Mutating a minibinder against an ABM domain-containing protein

A phenylalanine stood out on one strand of the target, a bacterial ABM domain-containing protein, offering a broad hydrophobic ring to a helical minibinder of 91 residues. All the structures and outcomes described here were computed, and none was measured in an experiment.

Target sequence: MYGLIGKMIAAPGKRDDLIAILLEGIAGMPGCLSYIVAADPADADAIWITEVWDNAASHQASLSLPSVRAAIDRARPIIAGFGDSTVTTPVGGHGL

Starting binder: MSKEVRRIALRLLDEVEKEVKKDPQLEKIFGRNIRGLKSHVRQYGAKTLILNLDIGIDYIKKNFKNVPEKEYRIATKLANALEEIIKRVKQ

Structure prediction before any mutation:
Amino acid sequence: MYGLIGKMIAAPGKRDDLIAILLEGIAGMPGCLSYIVAADPADADAIWITEVWDNAASHQASLSLPSVRAAIDRARPIIAGFGDSTVTTPVGGHGL
Amino acid sequence: MSKEVRRIALRLLDEVEKEVKKDPQLEKIFGRNIRGLKSHVRQYGAKTLILNLDIGIDYIKKNFKNVPEKEYRIATKLANALEEIIKRVKQ
């Protein structure tokens, strides 16, 4: 399994809008085992995204999916930046 | 993506970060994002990195035109650094 944990920074006042766009765009991604969007309680502009994929190739292929590209295009104007991120090797979890 | 490209990319971001750290207002505006971009350079493959850097460039170019001169100057340096990183990743 291939894991990603990363922080995305929304434009001021746009965090809820960004969350909505992301949640709409992530349905039906081949090889995605889990995709969790969470508000950062310590930073009103920040979102944590926790992803688990069957492999790195499935994650890379997702960037070309029409639904994902459409979500990225809608989100672009309100993504102010990216925070801390890491690649992980998930070994299991509840719901996986 | 090669170890050398990652090293060059980190150096380009470090140069901008050094200047940002000299001014508390610039650190407040840019510091979090530069540290995150460095994390992306260390961790991600070329395709994800190019996408995220391009998103960053787009935001900077659209949102830092009507800001104080010192912010505009740093935003421009950061956008230029990100463009150079993308160029080297694509080689």
């Amino acid at each position: 399994m291939y894991g990603l944990i990363g922080k995305m920074i929304a434009a001021p006042g746009k965090r809820d809008d960004l969350i909505a766009i992301l949640l709409e765009g992530i349905a039906g991604m081949p090889g995605c085992l889990s995709y969790i969007v969470a508000a950062d309680p310590a930073d009103a502009d920040a979102i944590w995204i926790t992803e688990v994929w069957d492999n790195a190739a499935s994650h890379q292929a997702s960037l070309s999916l029409p639904s994902v590209r459409a979500a990225i295009d809608r989100a672009r104007p309100i993504i102010a930046g990216f925070g801390d991120s890491t690649v992980t090797t998930p070994v299991g979890g509840h719901g996986l | 993506m090669s170890k050398e490209v990652r090293r060059i990319a980190l150096r380009l971001l470090d140069e901008v970060e050094k200047e940002v750290k000299k001014d508390p207002q610039l650190e407040k505006i840019f510091g979090r994002n530069i540290r995150g971009l460095k994390s992306h350079v260390r961790q991600y493959g070329a395709k994800t990195l190019i996408l995220n850097l391009d998103i960053g460039i787009d935001y900077i170019k659209k949102n830092f035109k009507n800001v104080p001169e010192k912010e505009y100057r740093i935003a421009t340096k950061l956008a230029n650094a990100l463009e150079e990183i993308i160029k080297r990743v694509k080689q």

The binder's second helix, including Arg32, Asn33, Ser39, His40 and Gln43, lay along the target strand running through that phenylalanine, Phe82, to Val87. Its third helix also met Phe82 and reached the target's helices at His59, Gln60, Ile72 and Arg76. Each mutant was made from and compared with the best design so far, called the parent sequence.

Mutant 1. H40F scored far below the parent sequence. The binder's His40, in helix 2, had rested against target Phe82, but with phenylalanine there the binder could not be placed reliably. Pairing aromatic rings can look attractive, yet this position may have needed a side chain with polar atoms.

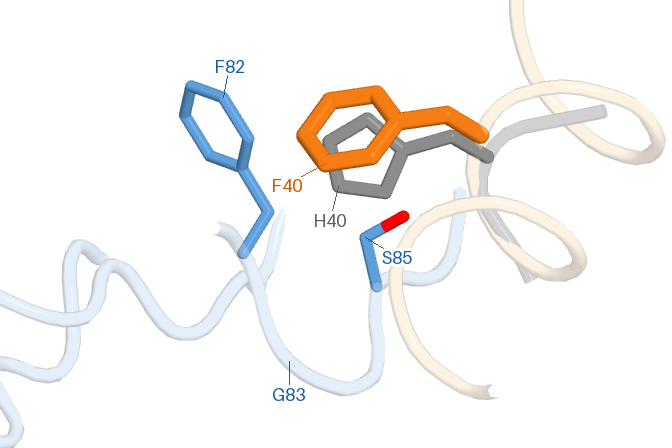
H40F, with the old side chain in gray, the new one in orange and target Phe82, Gly83 and Ser85 in blue. These views use one predicted model apiece and draw its polar contacts as dashes; only those that persist from model to model count as bonds in the text.

Mutant 2. With H40G, N52W, I55L and D58Q, predicted affinity was much lower. Gly40 gave up the contact with target Phe82, while Trp52 reached both that ring and Met8. Leu55 kept target Arg76 but lost Ile79 and Phe82, and neutral Gln58 touched Arg76 without the former salt bridge. The tryptophan's extra reach apparently did not offset these losses.

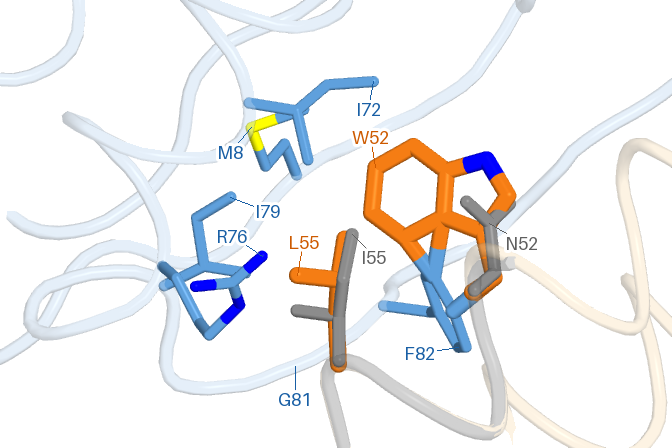
I55L and N52W near target Met8, Arg76, Ile79 and Phe82.

Mutant 3. The combination of Y44T, L51W, N52A and Y59W was far inferior by the score. In the binder's loop, Thr44 lost the tyrosine's contacts with target Leu4 and Val87. In helix 3, Ala52 only grazed target Phe82, Trp51 met Ile72 just as leucine had, and Trp59 kept Ala80 but lost Ala11 and Ile79. The larger rings had found no new partners.

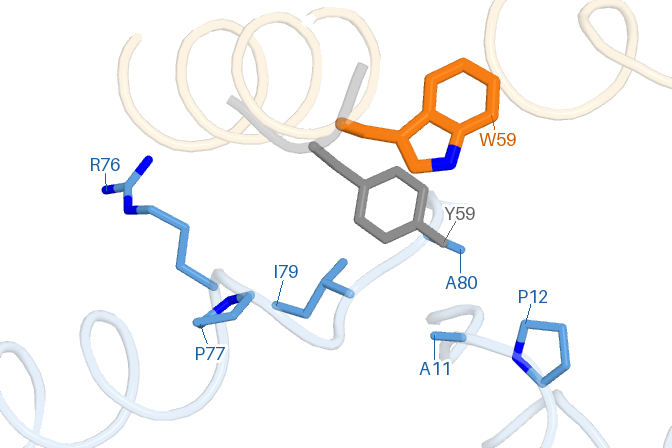
Y59W beside target Ala11, Ile79 and Ala80.

Mutant 4. N33S, G36W, H40Q and I55F together had a strongly negative predicted effect. No dependable binding arrangement emerged. The binder's Gly36 had sat just off target Phe82, Gly83 and Asp84, so tryptophan may have crowded that strand, although its effect could not be separated from the others.

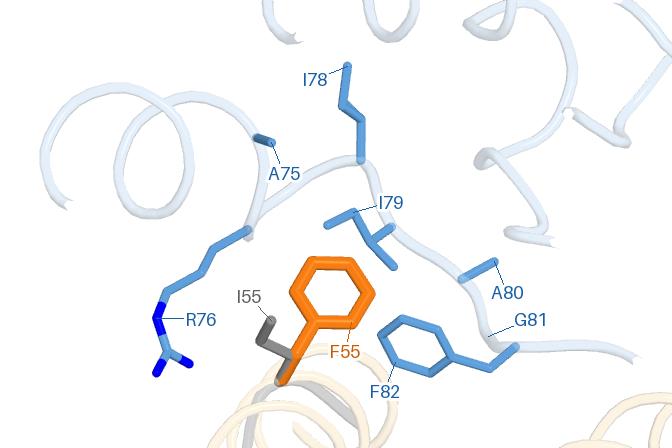
I55F, overlaid on the parent's pose, near target Arg76, Ile79 and Phe82.

Mutant 5. The N52Y mutant was predicted to bind much worse. Asn52, in binder helix 3, had lain against target Phe82, and the replacement left the binder's placement uncertain. A bulky, rigid tyrosine probably did not fit where the compact amide had.

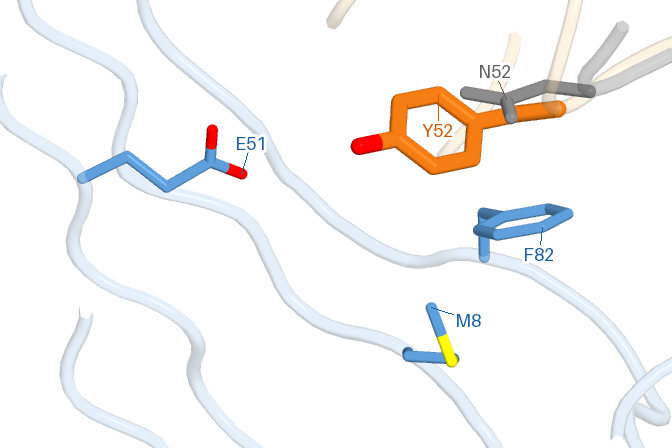
N52Y with target Met8, Glu51 and Phe82.

Mutant 6. A design carrying N33S, Q43Y, K47T and N52Q scored far below the parent sequence. The shorter Ser33 lost the hydrogen bond to target Phe82's backbone, and Tyr43 leaned on target Thr86 and Val87 without glutamine's backbone bond. Thr47 bonded to target Gln60 but let go of Leu63 and Ser64, while Gln52 stayed against Phe82. Losing backbone bonds at both ends of the strand was a plausible cost.

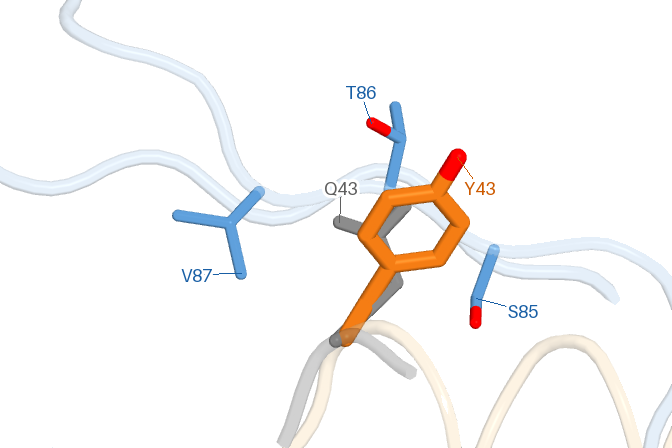
Q43Y alongside target Ser85, Thr86 and Val87.

Mutant 7. L37A, N52D, D54F and I55H lowered predicted affinity sharply. The complex could not be modelled with confidence. The mutations removed the acid that had paired with target Arg76 and put charged or polar groups at binder positions 52 and 55, which had faced hydrophobic Phe82. Either could have hurt.

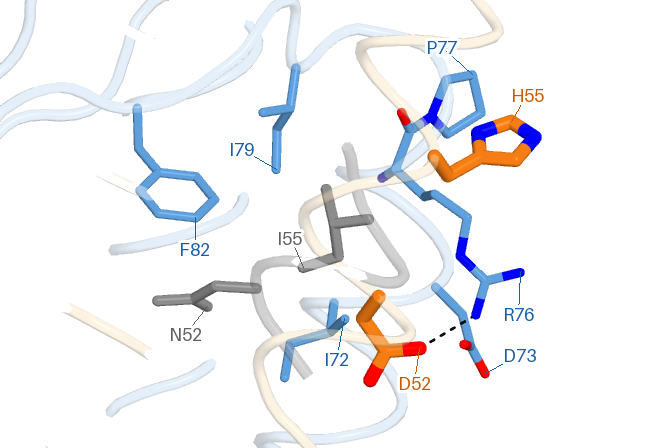
I55H and N52D near target Arg76, Ile79 and Phe82.

Mutant 8. H40Q was superior by the score and became the parent sequence. Like histidine, Gln40 rested against target Phe82. A helical turn away, binder Gln43 gained hydrogen bonds to target Thr86 and the Ser85 backbone, while binder Ser39 lost its bond to the Ser85 side chain. A flexible, polar amide may have let helix 2 settle along the strand. The same mutation had been present in mutant 4, where its benefit was hidden.

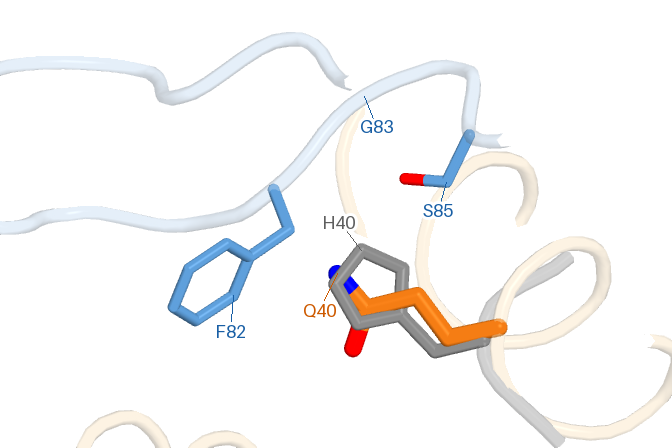
H40Q beside target Phe82, Gly83 and Ser85.

Mutant 9. For S39E, Y44F, N52I and D54E, the predicted effect was strongly negative. The binder had no trustworthy position on the target. In the parent, Ser39 and Tyr44 had both hydrogen-bonded to target Ser85, so removing their hydroxyls may have mattered. So might branching at position 52, or lengthening the acid that had met target Arg76.

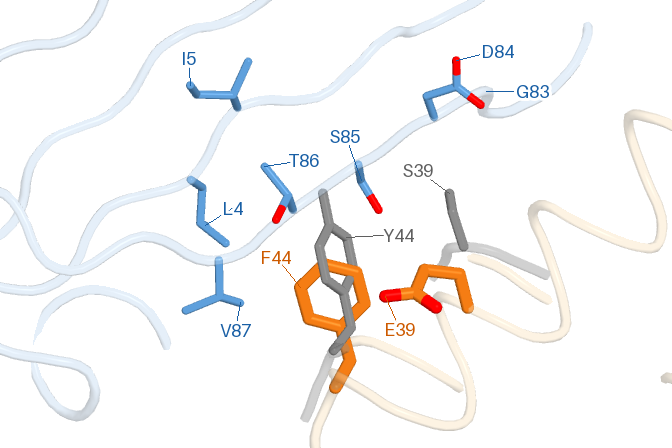
Y44F and S39E with target Leu4, Ser85 and Val87.

Mutant 10. With L37F, G45S, K47A and L82M, predicted affinity was higher, and all four were carried forward. The binder's Leu37 had only brushed target Phe82, whereas Phe37 sat firmly against it. Ala47 kept the contact with target Gln60, and binder Ser45 and Met82 made no lasting contact. The new meeting of aromatic rings was the likeliest explanation, though it was not tested alone.

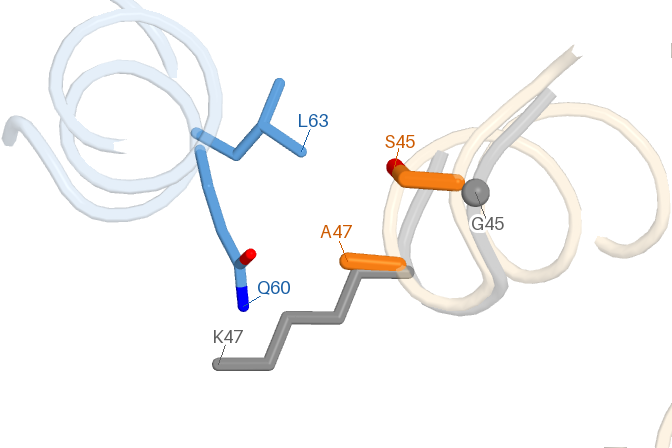
K47A and G45S with target Gln60 and Leu63.

Mutant 11. The set Q40L, Y44G, G56A and A79V scored below the parent sequence. Leu40 left target Phe82 and hardly reached Ser85, while Gly44 lost all of the tyrosine's contacts with target Leu4, Ser85 and Val87. The binder's Gln43 also lost its bond to the Ser85 backbone. Binder positions 56 and 79 stayed off the interface, which suggested that the cost lay at 40 and 44.

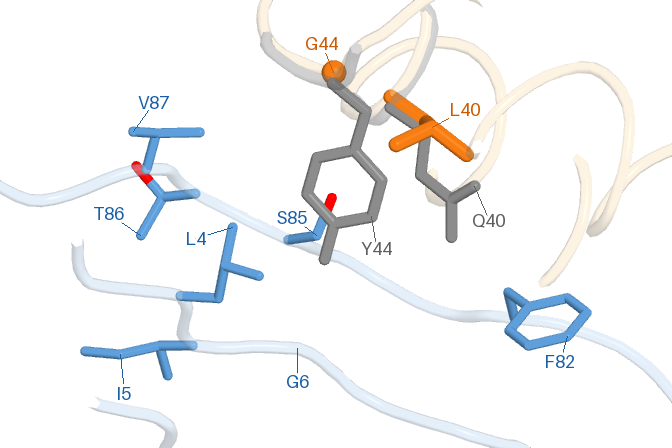
Y44G and Q40L near target Leu4, Phe82, Ser85 and Val87.

Mutant 12. R32Y, S39N, N52W and Y59I gave a design predicted to bind far worse. Tyr32 traded arginine's contact with target Ile9 and salt bridge to Asp43 for hydrogen bonds to Asp84. Asn39 lost the backbone bond to target Ser85, and Ile59 lost Ala11. Trp52 again reached target Met8, but binder Asn33 and Phe37 lost their hold on Phe82, perhaps displaced by the added bulk.

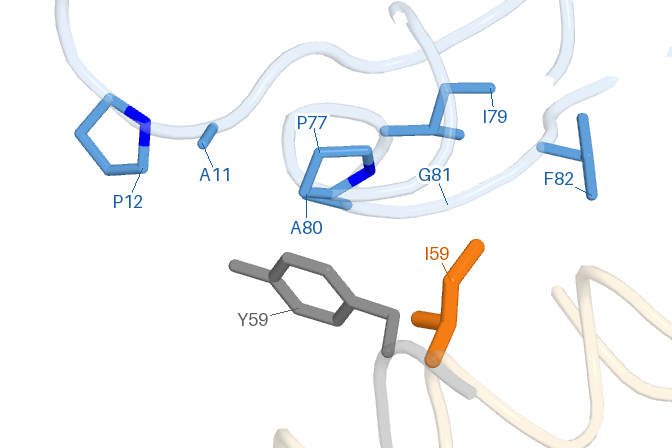
Y59I beside target Ala11, Ile79 and Ala80.

Mutant 13. After N33S, F37S, S39Q and D58A, the design was far inferior by the score. Both new serines only skimmed target Phe82, giving up the backbone bond from position 33 and the ring contact from 37. Gln39 still bonded to target Ser85's backbone and Ala58 still met Arg76, so the thinner cover around Phe82 seemed the likelier cause.

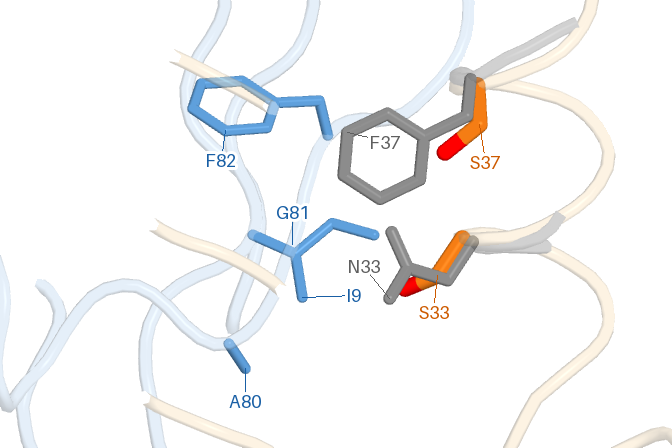
N33S and F37S near target Ala80, Gly81 and Phe82.

Mutant 14. F37V, S39T, Q43L and Y59R brought predicted affinity much lower. No convincing complex was found, leaving only chemical clues. Leucine's side chain could not form Gln43's hydrogen bonds to the target strand, valine offered Phe82 less surface, and arginine put a charge where tyrosine had covered target Ala11, Ile79 and Ala80.

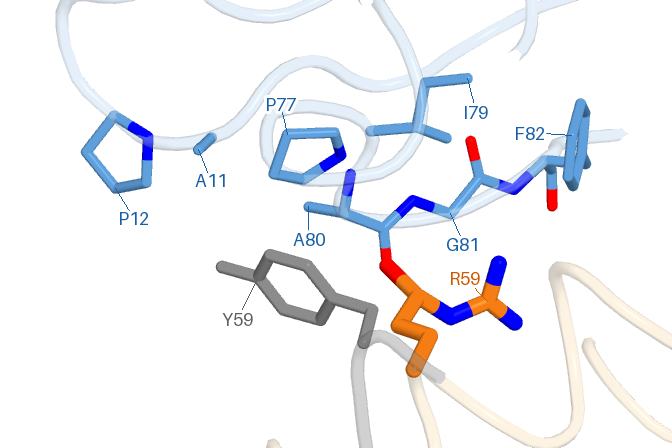
Y59R with target Ala11, Pro77, Ile79 and Ala80.

Mutant 15. The design with A9G, V20A, F64Y and N80D scored above the parent sequence and replaced it. These binder positions lay in helix 1 (9 and 20), a loop (64) and helix 4 (80). None touched the target consistently before or after, so their contacts did not explain the gain.

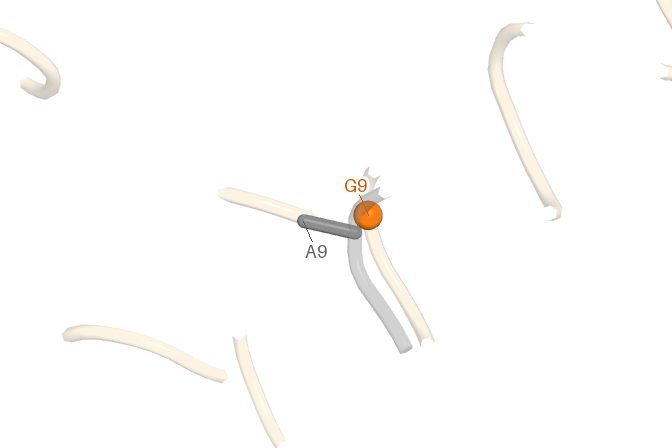
A9G, with no target residue close enough to be drawn.

Mutant 16. S39N, Q40M, A47E and T48E had a large negative predicted effect. Asn39 again lost the hydrogen bond to target Ser85's backbone. Met40 stayed against target Phe82, Glu47 bonded to Gln60, and Glu48 kept the contact with His59. The missing backbone bond may have mattered, as may the cost of partly burying adjacent negative charges.

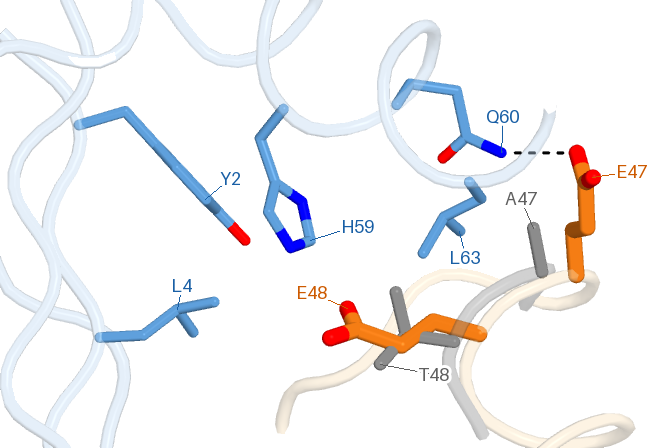
T48E and A47E beside target His59, Gln60 and Leu63.

Mutant 17. With R32I, N33S, F37R and D54N, the binder was predicted to bind much worse. Ile32 and Asn54, both uncharged, lost the salt bridges to target Asp43 and Arg76. Ser33 lost the bonds that asparagine had by now made to the backbone of target Ala80 and Phe82. Arg37 still lay against Phe82, but that apparently could not make up for the missing polar anchors.

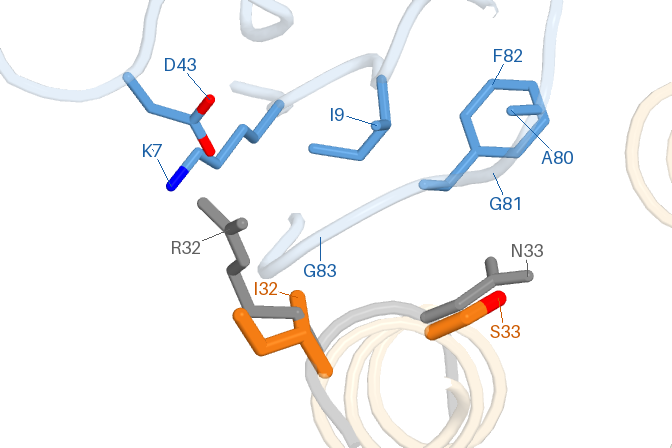
R32I and N33S near target Ile9, Asp43 and Phe82.

The best design overall was mutant 15, which scored far above the start and had a confidently predicted interface. It carried H40Q from mutant 8, then L37F, G45S, K47A and L82M from mutant 10, and its own A9G, V20A, F64Y and N80D.

Final binder: MSKEVRRIGLRLLDEVEKEAKKDPQLEKIFGRNIRGFKSQVRQYSAATLILNLDIGIDYIKKNYKNVPEKEYRIATKLADAMEEIIKRVKQ

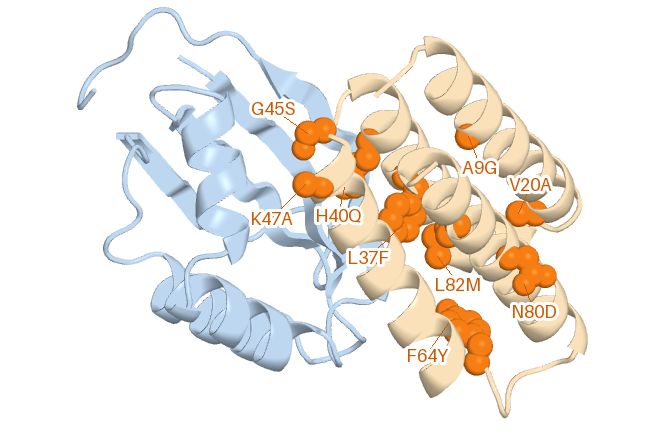
The whole final complex, with the target in pale blue, the binder in pale orange and side chains that differ from the start as orange spheres.

Against this target, the predictions favored surrounding Phe82 with a mix of binder side chains: hydrophobic Phe37 and Ile55, and the neutral amides Gln40 and Asn52. The firmest evidence came from single mutations, where glutamine scored above histidine at 40, while phenylalanine at 40 and tyrosine at 52 scored far below their parent. The remaining preferences were inferred from grouped mutations.

Along the target strand from Ala80 to Val87, the predictions favored polar side chains able to bond to its backbone, as the binder's Asn33, Ser39 and Gln43 did. Around that core they favored complementary charges, with binder Arg32 facing target Asp43 and binder Asp54 facing target Arg76. Tyrosines suited the hydrophobic patches, binder Tyr44 covering target Leu4 and Val87, and binder Tyr59 covering target Ala11, Ile79 and Ala80. The changes to avoid, by these predictions, were replacing the binder's Asn52, shortening its Asn33 or Tyr44, neutralizing Arg32 or Asp54, and trading backbone hydrogen bonds for bulk.